Researcher: The most distinctive residue of this site is a tryptophan just short of the C-terminus, in a helical stretch rich in leucines and aromatic rings. The target is a DUF6527 family protein from Alphaproteobacteria, possibly just one domain of it, and the binder is a helical miniprotein of 93 residues.

Target sequence: MRYQLTEIERFPAQIEPGVLYYSQEFKMCAHRCACGCGDVIQLPVDNQNYRITVGAKGVTLRPSIGNWNVCDAHYYITDGGVEWMPTWSAEQVAAGRAAEDARRDNYYARKATWSKRIKLWLVSLLSWFRRG

Starting binder: SVDEDFKELIRALFSQGGQRGAGYEVVLDEIIKPLKELKKEAKKNKKLKDIIEEAEKAIKKFKESKDSKYLYQIFEGIRPLRKLFEEMKKEKQ

A model of the two together, with the target as the first chain:
């Protein structure tokens, strides 16, 4: 199976097999799992998460994808192709889930900053309307 | 900026919406609660009422589907609210 990079503003309602969609506006990518199970895998793209590079041979996505909650597929996308990896042991899956939890915790630290600003903006609107 | 903060909200929902499920409701509550307060003021202001209802409709649609394709609908559904905030900023200056 091969993947072609397609840059878009919004992910389509139908995620086509063999397409890696990238939204620059939201810095997110999406693709259907390489195993053919049909699951849509959505990943943040930044220096702390997933990275997309494009070479002469095609698109590369790093690090590996582990679809542990659906089909246990484990692979890299390299130069548009799929490099299959061994299925992880239970210990390896637990470590992968711990890494996901750490990214989520780091993400919550960022959330506290911008969500506080969103709350303040909405409170400002409320005050503005109450004066009228 | 307001747009960038709401884009981070959408990224948060996207990251939480995959295999984890429950986390997006915590993120959505950050805007739902203050929107309910604004809605009380909207009884006197039809424009504000319409803007708030559009935002709530988009959020509800995502919560019911839990499909990532509706995440962009939330961002677009709150656009009138974001524009209203810009109007407020201009009036203060």
């Amino acid at each position: 199976m091969r993947y072609q990079l397609t840059e878009i503003e919004r992910f389509p309602a139908q995620i086509e097999p063999g397409v890696l969609y990238y939204s620059q506006e939201f810095k997110m990518c999406a693709h259907r799992c390489a195993c053919g199970c049909g699951d849509v895998i959505q990943l943040p793209v930044d220096n702390q998460n997933y990275r997309i590079t494009v070479g002469a041979k095609g698109v590369t996505l790093r690090p590996s994808i582990g679809n542990w909650n659906v089909c246990d597929a484990h692979y890299y996308i390299t130069d548009g192709g799929v490099e299959w990896m061994p299925t992880w042991s239970a210990e390896q899956v637990a470590a992968g889930r711990a890494a996901e939890d750490a990214r989520r915790d780091n993400y919550y630290a960022r959330k506290a900053t911008w969500s506080k600003r969103i709350k303040l903006w909405l409170v400002s609107l409320l005050s503005w309307f109450r004066r009228g | 900026s307001v747009d960038e903060d709401f884009k981070e909200l959408i990224r948060a929902l996207f990251s939480q919406g995959g295999q984890r499920g429950a986390g997006y409701e915590v993120v959505l509550d950050e805007i739902i609660k203050p929107l309910k307060e604004l809605k009380k003021e909207a009884k006197k202001n039809k424009k504000l009422k319409d803007i708030i209802e559009e935002a709530e409709k988009a959020i509800k649609k995502f919560k019911e589907s839990k499909d990532s394709k509706y995440l962009y609908q939330i961002f677009e559904g709150i656009r009138p609210l974001r524009k209203l905030f810009e109007e407020m900023k201009k009036e203060k200056q």

Modeller: The structures are computed, and so is every effect, which comes from comparing predicted interfaces and involves no measurement. The starting binder finds no convincing position on the target.

Researcher: The first step is E41A, in the binder's second helix. What happens?

Modeller: It comes out far ahead in the prediction and becomes the working design. There are no reliable old contacts to compare, but the binder now settles with A41 just brushing the target's L126, F129 and R130. A methyl group probably fits beside that leucine and phenylalanine more easily than a longer, charged glutamate, which is costly to strip of water.

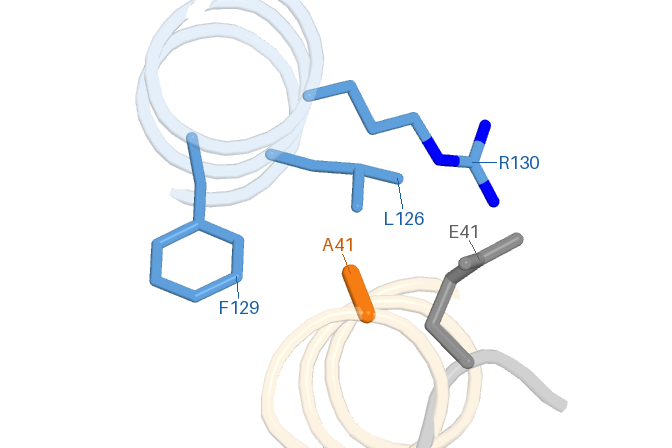
E41A near the target's L126, F129 and R130, with the old side chain gray, the new one orange and target residues blue. Throughout, dashed lines are the polar contacts of just the one model drawn; the text counts only contacts that most of the models share.

Researcher: What about L48V, in the third helix?

Modeller: Predicted affinity decreases sharply, so L48 stays. Both side chains lie against the target's F129, but elsewhere the binder's L81 leaves the target's L125, and its R11 loses a hydrogen bond to the target's F26 backbone. Valine is shorter and less comfortable in a helix, which may change how the binder sits.

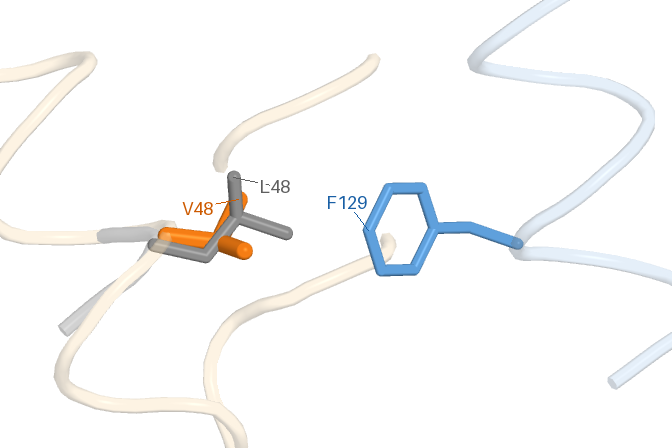
L48V beside the target's F129, with the old binder overlaid on the new pose.

Researcher: And A41F together with M88Y, in the fourth helix?

Modeller: The pair is predicted to be severely damaging and is dropped. Before, A41 sits at the edge of the target's helix and M88 rests on the target's W128; afterwards, the binder has no dependable placement. Crowding at 41 would fit the earlier result with alanine, but a stiff tyrosine replacing the pliable methionine could equally be responsible.

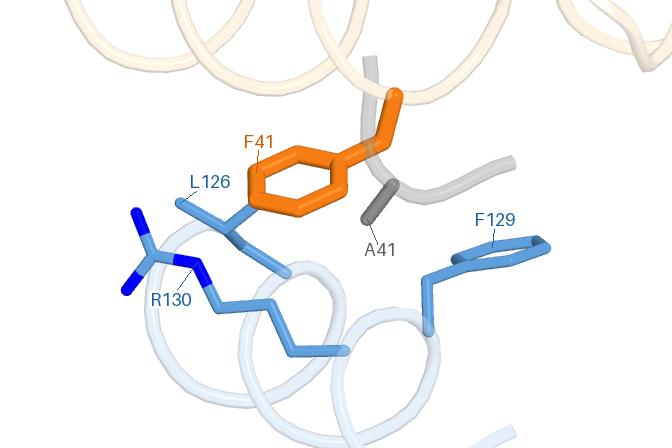
A41F with the target's L126, F129 and R130.

Researcher: Next come R11K and Q16E, both in the first helix.

Modeller: The modelled interaction gets much weaker, and neither is kept. In the working design, R11 lies along the target's F26, K27 and M28, hydrogen-bonds to the F26 backbone and forms a salt bridge with D46. Q16 touches the target's Q42 and bonds to its V40 backbone. The variant has no trustworthy pose. Lysine retains the charge but lacks arginine's flat, multi-donor head, which may matter, though this step cannot separate the mutations.

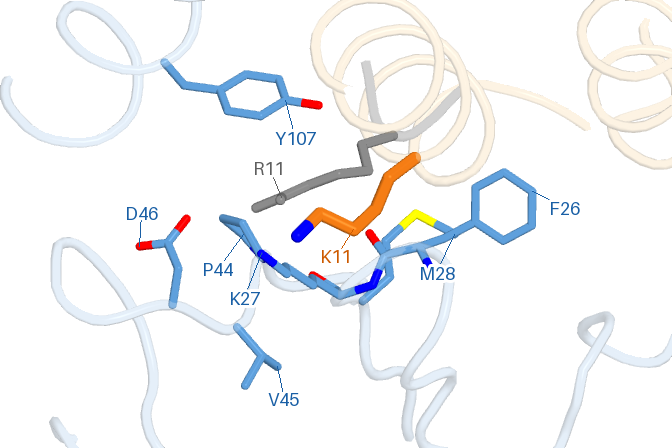
R11K overlaid on the earlier design's pose, with target residues including F26, K27, M28 and D46.

Researcher: How do D3E, near the N-terminus, and E76D, in the fourth helix, fare?

Modeller: Together they are predicted to be advantageous, and both join the working design. Position 3 has no lasting target contact either way, and D76 keeps the salt bridge that E76 makes with the target's R10. The differences lie elsewhere. The binder's V2 reaches the target's I118, S68 hydrogen-bonds to Q42, and Y72 trades R10 for F11, while the binder's R11 slips off F26. A small reseating may be the benefit, but neither mutation can be credited alone.

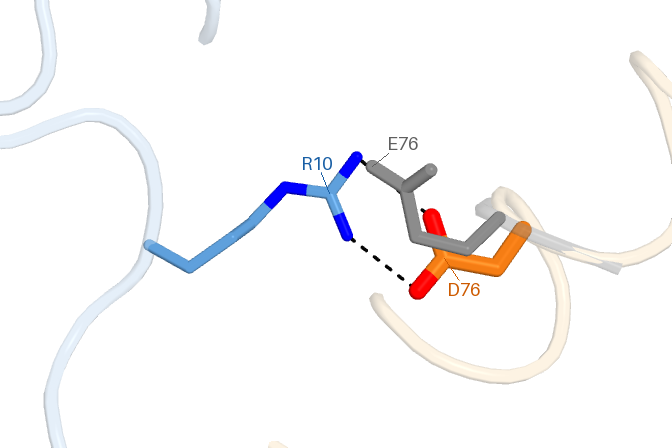
E76D and the target's R10, with the old binder overlaid on the new pose.

Researcher: What do E8L and E37L do, in the first and second helices?

Modeller: They fall far behind in the prediction, so both glutamates remain. The leucines still touch the same hydrophobic partners, the target's W114 for position 8 and L126 for position 37. However, the salt bridge from E37 to the target's R130 disappears, the pose shifts, and the binder's R11 leaves the target's K27 and P44. Glutamate can pack with its stem while pairing its charge, so leucine may give up more than it adds, although either mutation could be the cause.

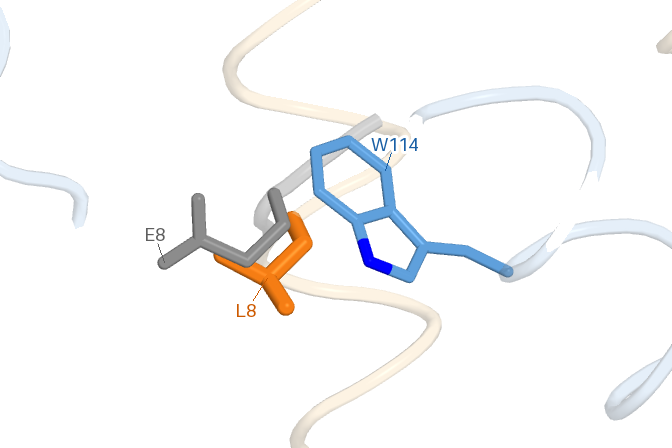
E8L beside the target's W114.

Researcher: Now Q16E is paired with A42Q, in the second helix.

Modeller: Predicted affinity decreases, and the working design is unchanged. Q16, by now only grazing the target's E100, becomes a glutamate that pairs with the target's R104. The binder's Q42 keeps alanine's contact with the target's F129 and adds a hydrogen bond to its backbone. But the binder's A41 loses F129, and L35 loses L122. The new polar contacts may come at the expense of close packing along the second helix.

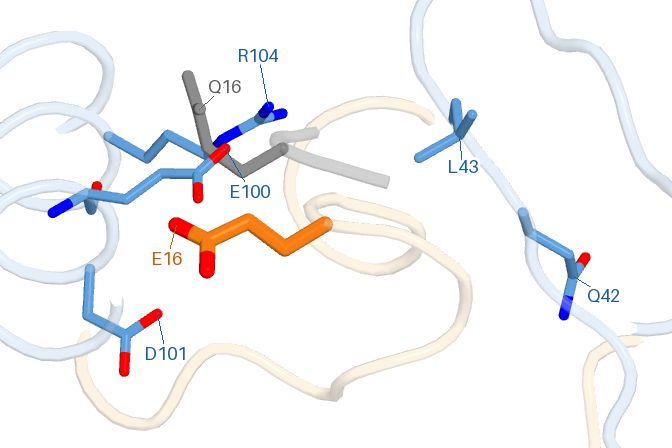
Q16E with target residues including E100 and R104, the old binder overlaid on the new pose.

Researcher: What about K89V with K92H, at the binder's C-terminal end?

Modeller: That combination is predicted to be harmful and is not carried forward. Both positions touch the target's W128 before and after, but H92 lacks the hydrogen bond from K92 to the target's G132 backbone. Long, positive side chains may suit this spot because they can lie across the tryptophan ring and reach backbone oxygens. Their separate contributions are unknown.

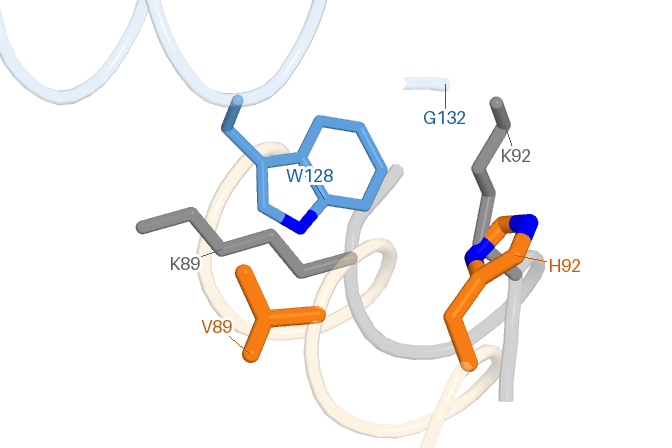
K89V and K92H with the target's W128 and G132.

Researcher: And N45D, in the loop after the second helix?

Modeller: The modelled interaction gets weaker, so asparagine stays. N45 skims the target's F129, whereas D45 has no consistent partner, and the binder's L35 also comes off the target's L122. A negative charge may be unwelcome beside an aromatic ring, but so faint a contact explains little.

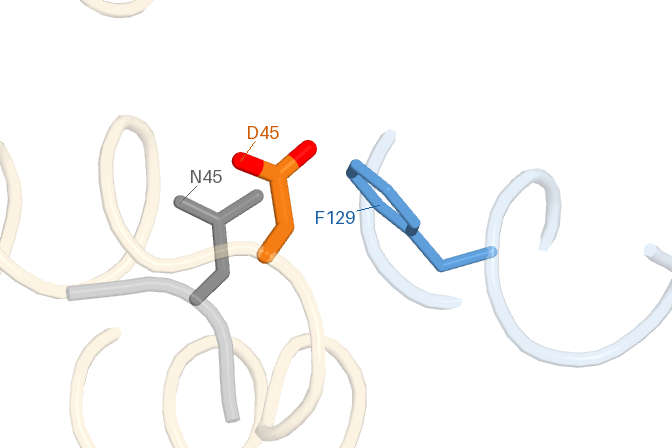
N45D near the target's F129.

Researcher: The next step is G17V with G18A, in the first helix.

Modeller: It comes out behind in the prediction, and the glycines are retained. G17 lightly touches the target's L43 and Y50, and G18 its Q42 and L43. After the change, A18 rests on Q42 but V17 holds no contact, and the binder's R11 loses the target's P44. Having no side chain may let this stretch approach the target's strands more closely.

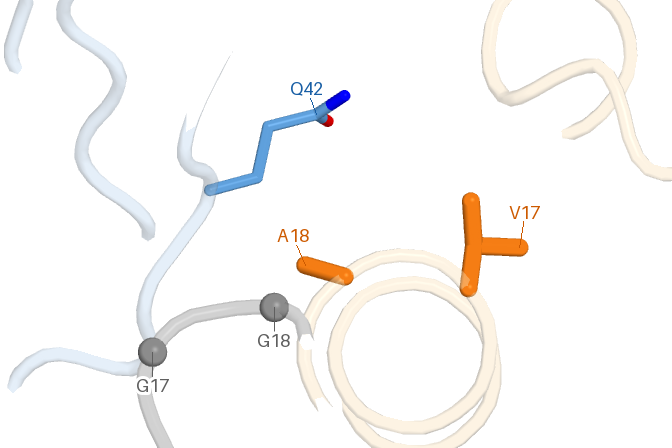
G17V and G18A with the target's Q42, the old binder overlaid on the new pose.

Researcher: What does K92R do?

Modeller: Predicted affinity increases, and R92 enters the working design. Like lysine, it lies against the target's W128, but its hydrogen bond goes to the backbone of W128 instead of G132. Arginine's flat, charged head plausibly suits both the ring and the nearby carbonyl. At the other end of the binder, F6 gains the target's W121 and L9 gains W114 and I118, though similar gains appear in variants that fare worse.

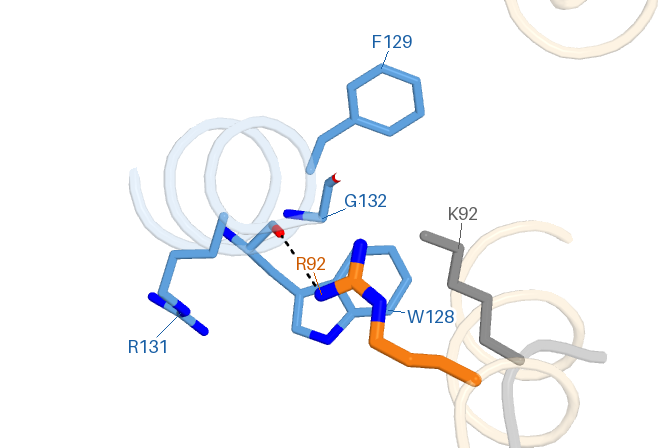
K92R with the target's W128, F129, R131 and G132.

Researcher: How about S15L, in the first helix?

Modeller: It is predicted to be very damaging, so serine stays. S15 sits against the target's P44, and leucine keeps that contact while reaching Y107. Meanwhile the binder's R11 moves from P44 toward F26 and the K27 backbone, and its Y72 loses the target's M28. The larger side chain seems to displace useful neighbours.

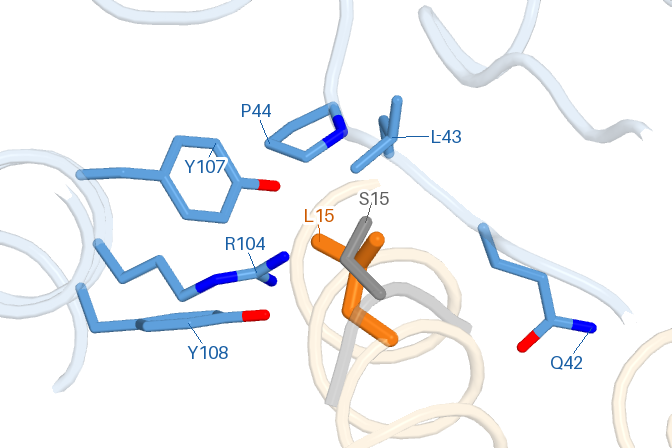
S15L among target residues including P44 and Y107.

Researcher: And S68Q, in the fourth helix?

Modeller: The modelled interaction gets far weaker, and the mutation is dropped. S68 now only just reaches the target's Q42, while glutamine hydrogen-bonds to it. Yet the binder's R11 and Y72 again lose the target's P44 and M28, and its L9 leaves I118. Accommodating the longer side chain probably costs more than the bond returns.

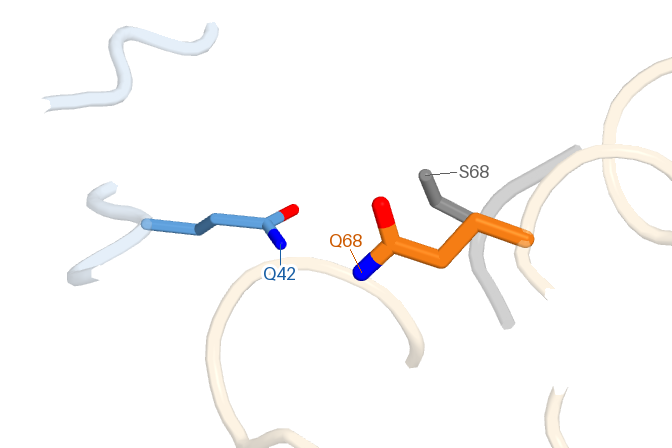
S68Q and the target's Q42.

Researcher: What happens with Q16E on its own?

Modeller: It is predicted to be tolerated, with no real change, and the working design keeps Q16. That glutamine has no stable target contact at this stage, while glutamate forms a salt bridge with the target's R104. Such a pair may barely repay the water it displaces. This points to R11K and A42Q as the likelier causes of the earlier losses, although the surrounding sequence has since changed.

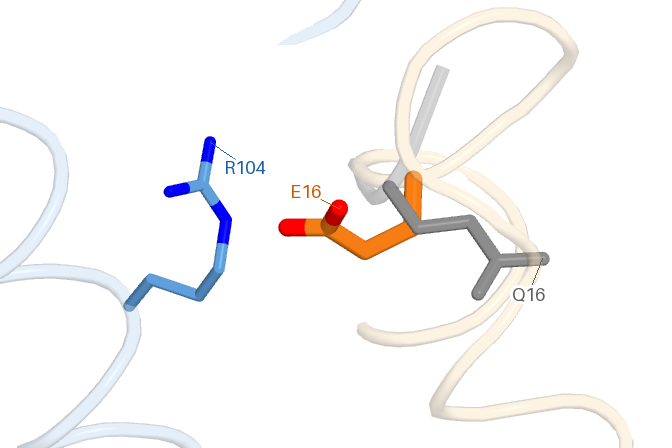
Q16E and the target's R104.

Researcher: What about L9F, also in the first helix?

Modeller: Predicted affinity drops steeply, so leucine is kept. L9 nestles against the target's W114 and I118, whereas phenylalanine merely grazes W114. The binder's F6 also loses the target's W121, and its F14 loses F11. The rigid ring is apparently the wrong shape for the space that leucine fills.

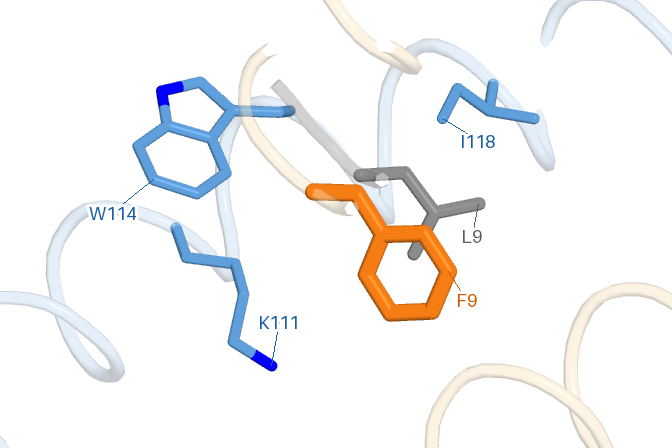
L9F with the target's K111, W114 and I118.

Researcher: And K89R, in the fourth helix?

Modeller: It is predicted to be harmless but no improvement, and K89 stays. Either side chain lies against the target's W128. Unlike at position 92, arginine makes no backbone hydrogen bond here, which may be why the two are interchangeable.

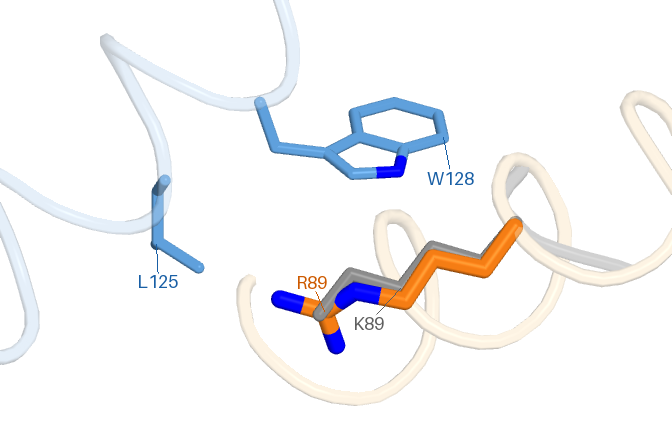
K89R with the target's L125 and W128.

Researcher: Which design is best overall?

Modeller: The one carrying D3E, E41A, E76D and K92R. It comes out far ahead of the start in the prediction and has a confidently modelled interface.

Final binder: SVEEDFKELIRALFSQGGQRGAGYEVVLDEIIKPLKELKKAAKKNKKLKDIIEEAEKAIKKFKESKDSKYLYQIFDGIRPLRKLFEEMKKERQ

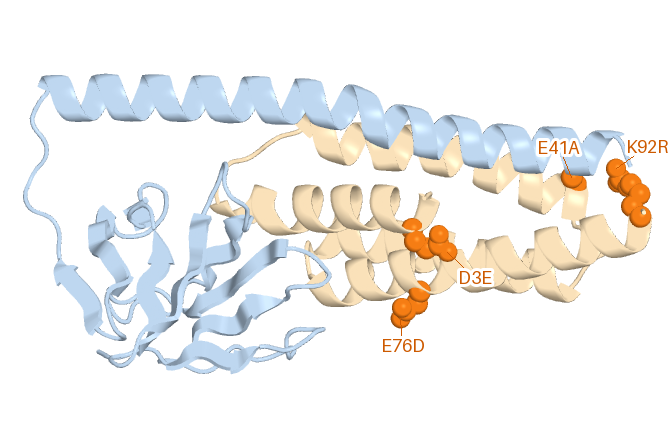
The final complex, with the target pale blue, the binder pale orange and side chains that differ from the start as orange spheres.

Researcher: So what does this target want from a binder?

Modeller: The predictions favor a hydrophobic cradle for its C-terminal helix. The binder's F6 and L9 meet the stretch from W114 to W121, and I31, L35, L38 and L81 continue along it to L126. The binder's A41, A42, L48, F85 and M88 surround F129. Leucine is preferred at 9 and 48, and a small side chain at 41. The target's W128 is best flanked by arginine at 92, with lysine or arginine at 89.

On the target's strands and loops, the binder's F14 and Y72 pack against M28 and its neighbours, while R11 lies on P44 and pairs with D46. That P44 contact vanishes in many of the variants predicted to be weaker. The binder's D5, E37 and D76 supply acidic partners for the target's R117, R130 and R10, and its K7 pairs with E25.

The predictions favor keeping serine at 15 and 68, the glycine pair at 17 and 18, and a neutral residue at 45. They argue against added bulk at close approaches, and against gaining a hydrogen bond at the cost of existing packing.